A phenylalanine sits amid the nonpolar side chains of a mostly helical site, with charged and polar residues around the rim. The site belongs to our target, an HPt domain-containing protein from Christensenella, and the binder is a helical miniprotein of 94 residues.

Target sequence: MNREKLIAAGIDYDDGLKRMSGNEALYEKFLIKFLQDDNIHILGKSGQVDTDTVFRAVHTLKGVSATLGIKELAEACDVICKKIRAGETDYELNEVYRRYGNVAQAIEAEVK

Starting binder sequence: SKRKELLAEKAKQFGAKINAMLHLGGAGKPLPKDEYLELRKDVKELAKPLKEQYKDEPEFVKELKKEIKKLKELYKDASDDVKEIIDDVEDIFN

In silico complex, binder last:
């Protein structure tokens, strides 16, 4: 995968690679697995599922994003986690969707 | 102490990495045998370097075993295959 293109899309490749003990093949394998994660689709149904389901999806998305060096997405997810914990019901997922879309498009372009 | 806090944070970060790998590898659903074996290999590959890195740090191993216990609780209802992967990580540090 092209490191510079991934960084431009919001993937801190160097941080994610370091978290994978410098194993480039392992890191890139799990970036591809990230595209297959269902949590973003669960969030797309947020008006059709209960708040606990939304929280679990966004909390999991936060964790996997942080591990892969996708920091801005992880931060956007963390904001939503905090709002749900505070009992807010009118939170907006726009930033989560924007960050995810940029990352997903970049990974897809590298896989072909 | 600050060193104990640093080692506890490193152990927590490792536990989060293992959890992320288990999730992305499909641990929340039944896995075909080949996918289970691949995930098991990937998790060991991530965990093995940590033994050498912290061989002189018994406080890290102590904190890491606390994080492994949290993983065992989180996946207590998962398949035996997933539990075996977590046991592999624990065994690296025994």
């Amino acid at each position: 995968m092209n490191r510079e293109k991934l960084i431009a899309a919001g993937i801190d490749y160097d941080d994610g690679l370091k978290r994978m003990s410098g194993n480039e093949a392992l890191y890139e394998k799990f970036l591809i697995k990230f595209l297959q994660d269902d949590n973003i689709h669960i969030l797309g149904k947020s008006g059709q599922v209960d708040t606990d389901t939304v929280f679990r999806a966004v909390h999991t998305l936060k964790g996997v994003s942080a591990t892969l060096g996708i920091k801005e997405l992880a931060e956007a997810c963390d904001v939503i986690c905090k709002k749900i914990r505070a009992g807010e019901t009118d939170y907006e997922l726009n930033e989560v969707y924007r960050r995810y879309g940029n990352v997903a498009q970049a990974i897809e372009a590298e896989v072909k | 102490s600050k060193r104990k806090e640093l080692l506890a944070e490193k152990a927590k970060q490792f536990g989060a990495k293992i959890n992320a790998m288990l999730h992305l590898g499909g641990a929340g659903k039944p896995l075909p045998k080949d996918e289970y074996l691949e995930l098991r290999k990937d998790v060991k590959e991530l965990a093995k370097p940590l033994k050498e890195q912290y061989k002189d740090e018994p406080e890290f191993v102590k904190e890491l075993k606390k994080e492994i216990k949290k993983l065992k609780e989180l996946y207590k209802d998962a398949s035996d295959d997933v539990k075996e992967i977590i046991d592999d990580v624990e065994d690296i540090f025994n």

All structures and binding effects described here are model predictions, not experimental findings.

That phenylalanine is target F30. In the starting design, binder helix 1 meets it with M21 and L24, while K17, A20 and H23 reach other parts of the site. Binder helix 2 contributes E38, D42, E45 and L46. Each design is made from, and compared with, the current lead, which at first is the starting sequence.

## Design 1: L24Q and E84K

With L24Q in helix 1 and E84K in helix 4, the binder is predicted to bind far worse. Binder L24 normally nestles among target F30, K33, D37 and V64, whereas E84 has no lasting contact. The variant cannot be placed reliably on the target. A polar amide in a largely nonpolar pocket is the likelier cause, though the edits are not separated.

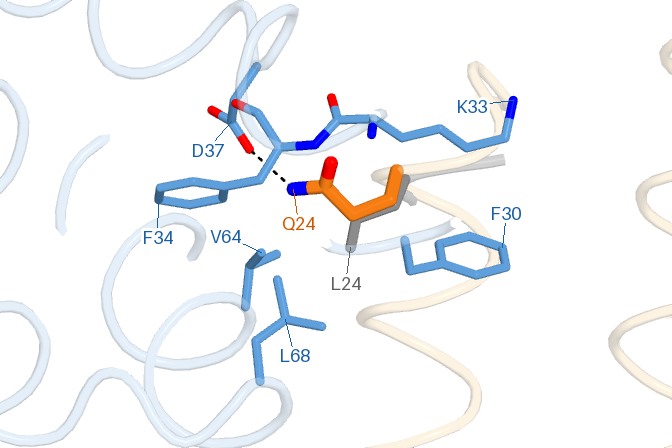
L24Q beside target F30, K33, D37 and V64, with the old side chain in gray, the new one in orange and target residues in blue. Throughout, dashed lines are the polar contacts of just the one model drawn; a bond that most other predictions lack is treated as absent in the text.

## Design 2: L24P and D42N

Pairing L24P with D42N is strongly disfavored by the calculation, and no dependable binding mode emerges. In the current lead, binder D42 lies against target L26 and F30 and forms a salt bridge with target K29. Asparagine removes that charge, while proline removes leucine's reach and may distort helix 1. Either edit could contribute.

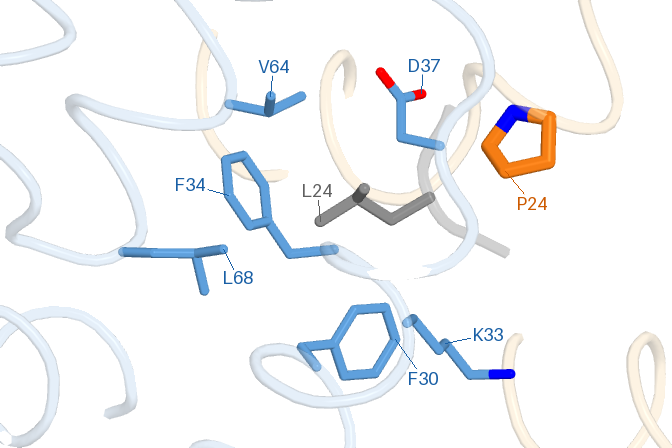
L24P, with the variant laid onto the earlier design's pose, near target F30, K33, D37 and V64.

## Design 3: L24M

Predicted affinity is lower with L24M alone. Methionine keeps target F30 and V64 and reaches L68, but gives up K33 and D37. Being nonpolar is apparently not enough: branched leucine probably fits this pocket better than a slender, flexible chain.

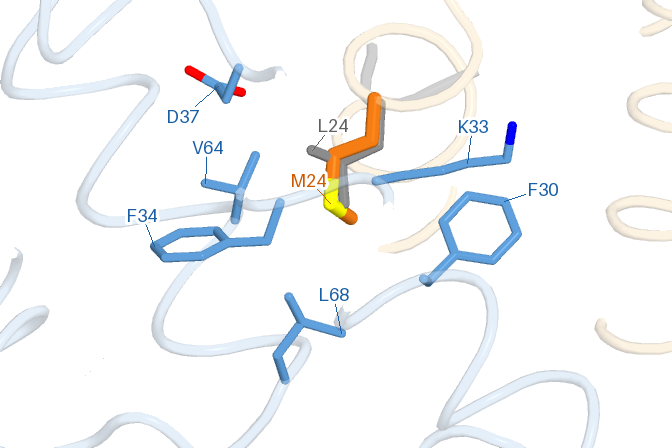
L24M among target F30, K33, D37, V64 and L68.

## Design 4: P49L and L50A

The helix 2 edits P49L and L50A make the modelled interaction stronger. Neither original residue holds a consistent target contact; the new L49 just grazes target S21, and A50 stays out of the interface. Elsewhere, binder E38 settles against target K29 and binder L46 against target L26, while packing is lost between binder K17 and target R19 and between binder D42 and target F30.

Proline lacks the backbone hydrogen-bond donor that a helix uses, so replacing it may steady helix 2, but the credit belongs to the pair. Both edits are carried forward in the current lead.

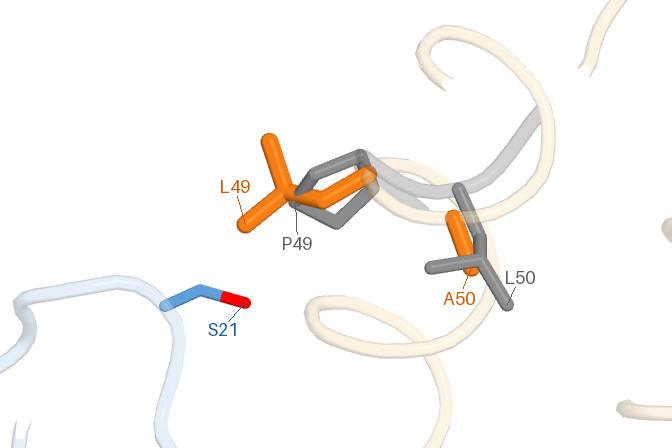
P49L and L50A, shown with target S21.

## Design 5: L24A

L24A lowers predicted affinity sharply, leaving no trustworthy placement of the binder. Alanine suits a helix well, so the likely problem is lost volume: a methyl group cannot span the space that leucine occupies between target F30, K33, D37 and V64.

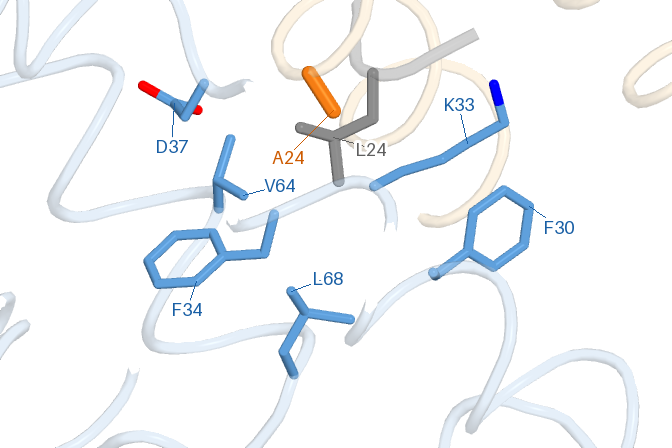
L24A facing target F30, K33, D37 and V64.

## Design 6: L39P

The calculation heavily disfavors L39P. Binder L39 only brushes target F30, yet with proline there the complex has no reliable arrangement. Losing so light a contact hardly explains this. More plausibly, proline disrupts helix 2, which presents binder E38, D42 and L46 to the target.

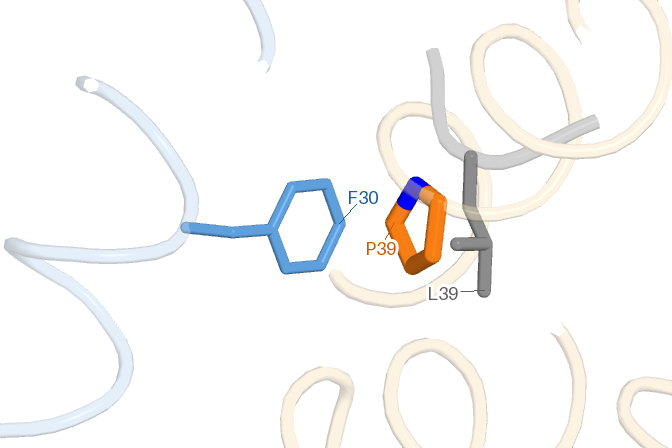
L39P near target F30.

## Design 7: E38M and L46I

Together, E38M and L46I are predicted to make binding much worse. Binder E38 loses its salt bridge to target K29, which methionine only skims. Binder I46 retains leucine's partners, target M20 and L26, and a new salt bridge joins the binder's own K29 to target D38. The lost charge pair at binder position 38 is the clearest suspect, although isoleucine, branched close to the backbone, may also sit less well in the helix.

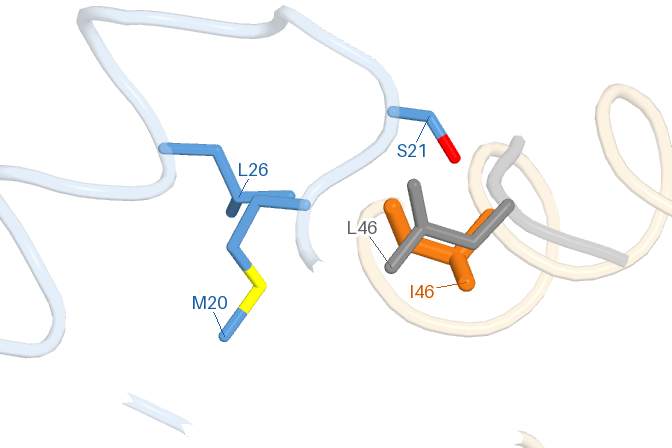
L46I beside target M20, S21 and L26.

## Design 8: E45L

Predicted affinity is much higher with E45L, and this design becomes the current lead. At this helix 2 position, both glutamate and leucine make only glancing contact with target N23, so the contacts do not explain the gain. Leucine may stabilize the helix or avoid the cost of holding an unpaired charge near the target.

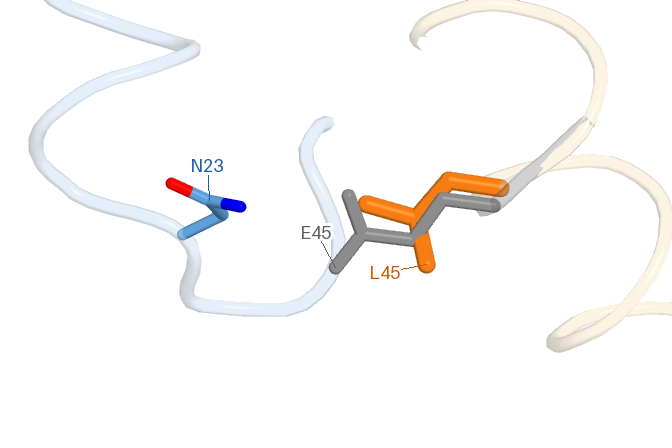
E45L next to target N23.

## Design 9: A20L and D42T

The modelled interaction gets far weaker with A20L and D42T, and the binder shifts on the target. Binder A20 fits against target V64 and T67, whereas the larger leucine meets G63 and V64. Binder T42 contacts target M20 and L26 and hydrogen bonds to N23, but lacks aspartate's salt bridge to target K29.

In the shifted pose, binder E35 pairs with that lysine and binder L39 meets target L26. Helix 1, however, loses the links from K17 to target R19 and T67 and from H23 to target N39. Leucine may be wedging this helix away, though its effect cannot be separated from that of D42T.

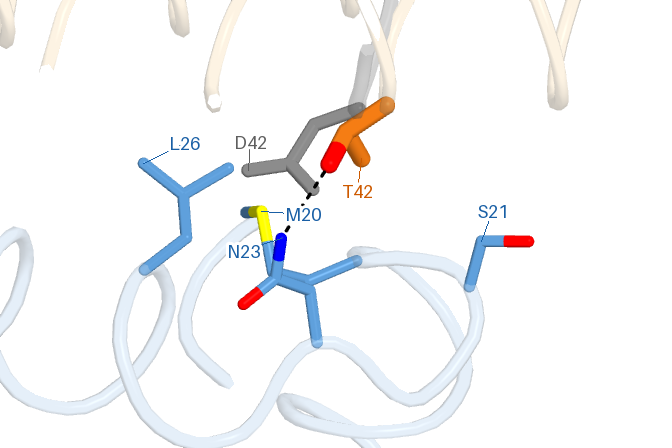
D42T, with the old binder laid onto the new pose, near target M20, S21, N23 and L26.

## Design 10: L64A

The L64A variant is predicted to bind worse. This position is in binder helix 3, where neither side chain has a persistent target contact, so the interface offers no explanation. Trimming the leucine may loosen the fold that supports the binding helices.

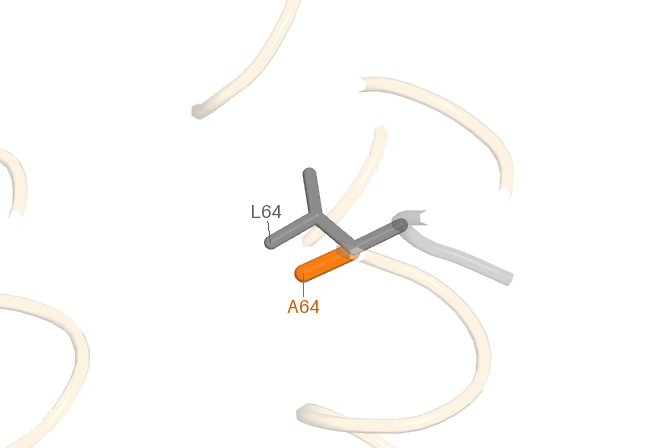
L64A, with no target residue close enough to be drawn.

## Design 11: K17T

K17T is favored by the calculation and joins the current lead. The lysine in helix 1 hydrogen bonds to the backbone of target R19 and rests against T67. Threonine gives up that bond, keeps T67 and adds target M20. Further packing appears between binder Q13 and target R19, binder M21 and target M20, and binder D42 and target K29. A shorter, uncharged side chain seems to let the surfaces fit more closely.

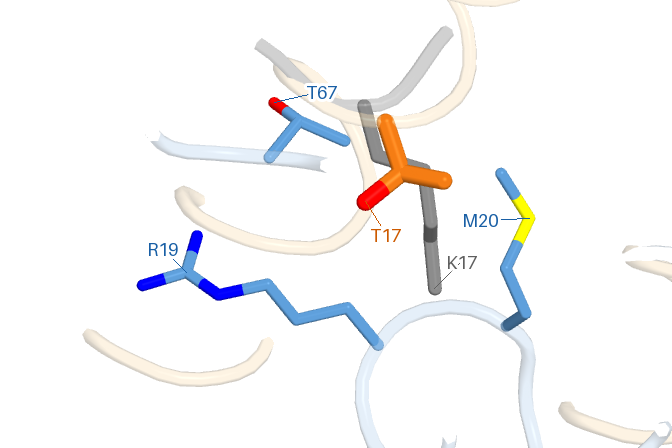
K17T beside target R19, M20 and T67.

## Design 12: L24Y

With L24Y, predicted affinity falls steeply. Tyrosine retains all of leucine's partners, adds target F34 and hydrogen bonds to target D37. Meanwhile, binder H23 loses its own bond to D37, and binder M21 parts from target M20. The ring probably takes up too much room, gaining contacts at its neighbors' expense.

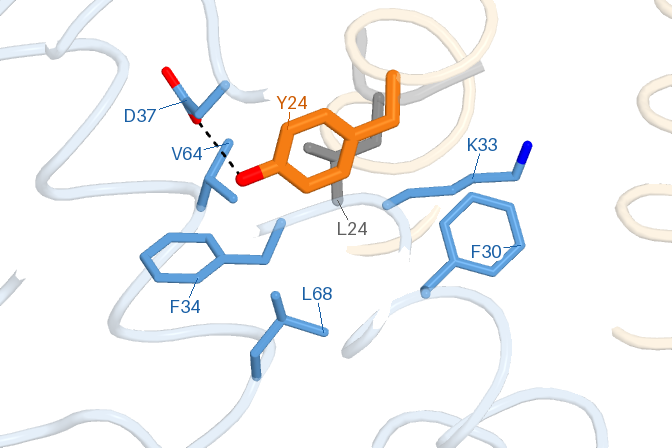
L24Y among target F30, K33, F34, D37 and V64.

## Design 13: T17S

T17S leaves predicted affinity about the same, so the current lead keeps threonine. Serine exchanges packing against target M20 and T67 for a hydrogen bond to the backbone of target R19. Since lysine also makes that bond, small size or lack of charge seems to matter more here than any particular contact.

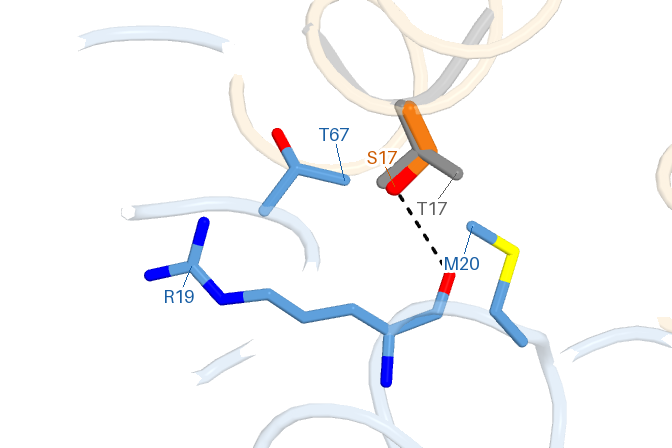
T17S near target R19, M20 and T67.

## Design 14: L45V

The modelled interaction is essentially unchanged by L45V, and leucine stays. Both side chains lie at the very edge of contact with target N23, which suggests that this position does not need leucine's exact shape.

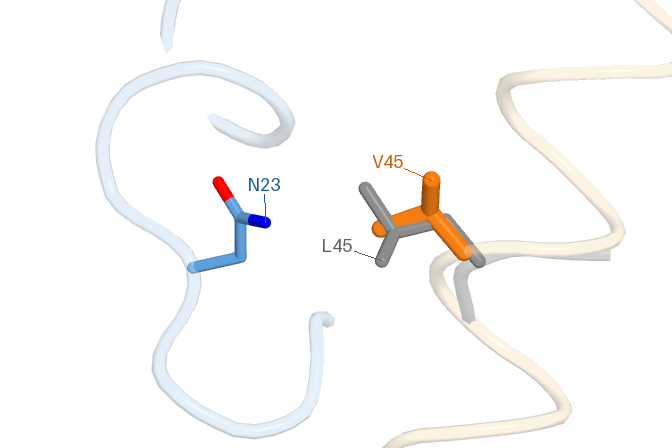
L45V beside target N23.

## Design 15: A20S and L45S

A design carrying A20S and L45S is predicted to bind about as well as the current lead, and neither edit is kept. Binder S20 preserves the fit against target V64 and T67 and adds a hydrogen bond to T67. Binder S45 still only grazes target N23, while binder L46 gains target S21.

Unless these edits offset each other, position 20 accepts a small polar group, and the benefit of E45L may come more from removing glutamate than from adding nonpolar surface.

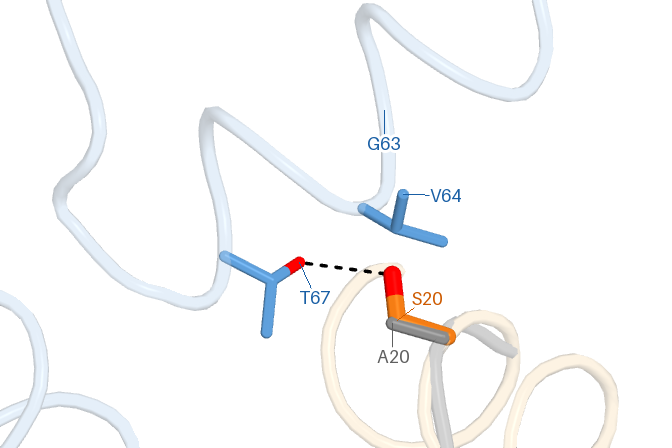
A20S facing target G63, V64 and T67.

## Design 16: H23Q

The calculation has no clear preference between H23Q and the current lead, which retains histidine. Glutamine stays against target T60 but drops the hydrogen bonds to target D37 and N39. Binder L24 picks up target F34 and L68, and binder L39 meets target F30. The added packing may compensate, or the bonds may be worth little in competition with water.

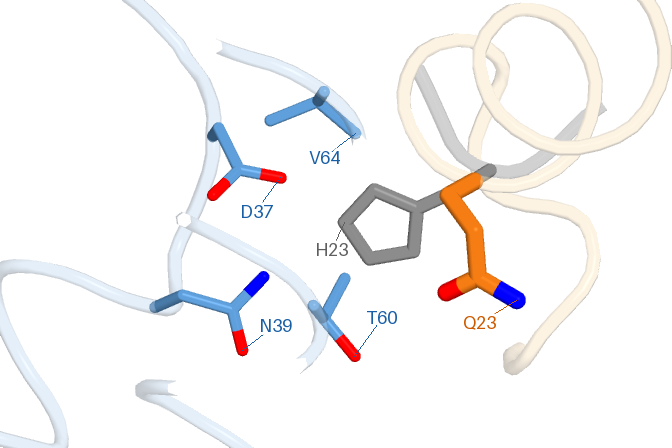
H23Q near target D37, N39, T60 and V64.

## Design 17: T17S and L24F

Combining T17S with L24F makes the modelled interaction much weaker. Serine again trades target M20 and T67 for the R19 backbone. Phenylalanine adds target F34 and L68 to leucine's partners, but binder M21 loses target M20, as it does with tyrosine. Because T17S alone is about neutral, the aromatic ring is the probable cause: touching more of a pocket need not mean fitting it better.

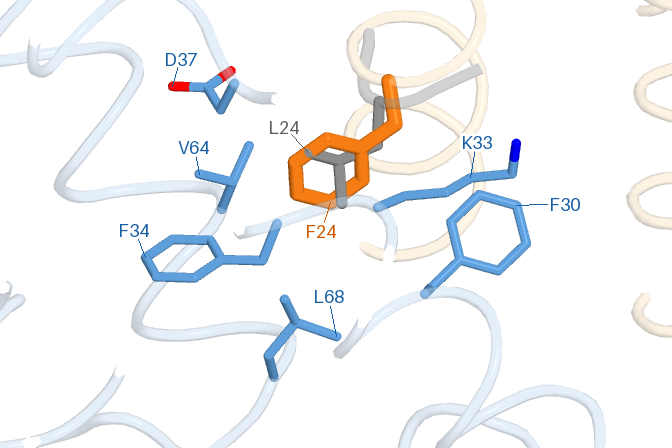
L24F among target F30, K33, F34, D37, V64 and L68.

## The final design

The best design overall is design 11, which carries K17T, E45L, P49L and L50A. It is predicted to bind far better than the starting design, and its interface is modelled with confidence.

Final binder sequence: SKRKELLAEKAKQFGATINAMLHLGGAGKPLPKDEYLELRKDVKLLAKLAKEQYKDEPEFVKELKKEIKKLKELYKDASDDVKEIIDDVEDIFN

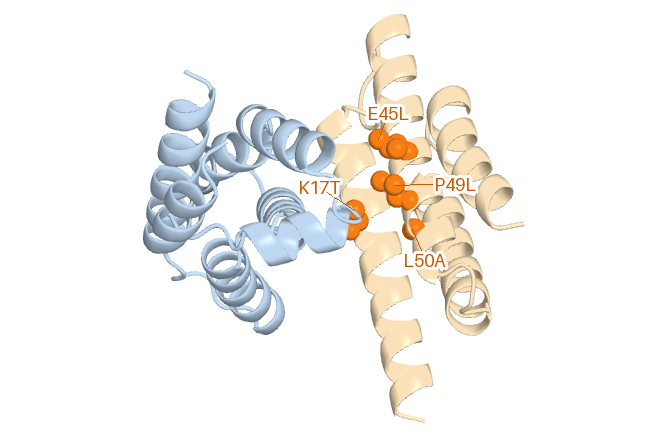
The whole final complex, with the target in pale blue, the binder in pale orange and side chains that differ from the start as orange spheres.

## What this target wants

On binder helix 1, the predictions favor leucine at position 24, set among target F30, K33, D37 and V64. Methionine is disfavored there, and every design with a tiny, polar, aromatic or proline replacement fares much worse. Binder M21, never varied, extends this nonpolar patch across target M20, L26 and F30. Position 17 prefers a small neutral residue, threonine or serine, and position 20 appears to need a small one against target V64 and T67. Position 23 accepts histidine or glutamine.

On helix 2, the predictions favor keeping acidic E38 and D42 opposite target K29, and L46 against target M20 and L26, though this evidence comes from paired edits. Position 45 does better with an uncharged residue than with glutamate. Leucine at 49, which lies against target S21 and N23 in the final model, is favored together with alanine at 50.

The calculations argue against proline in the binding helices, extra bulk where helix 1 meets the target, and trimming binder L64, even though it lies outside the interface.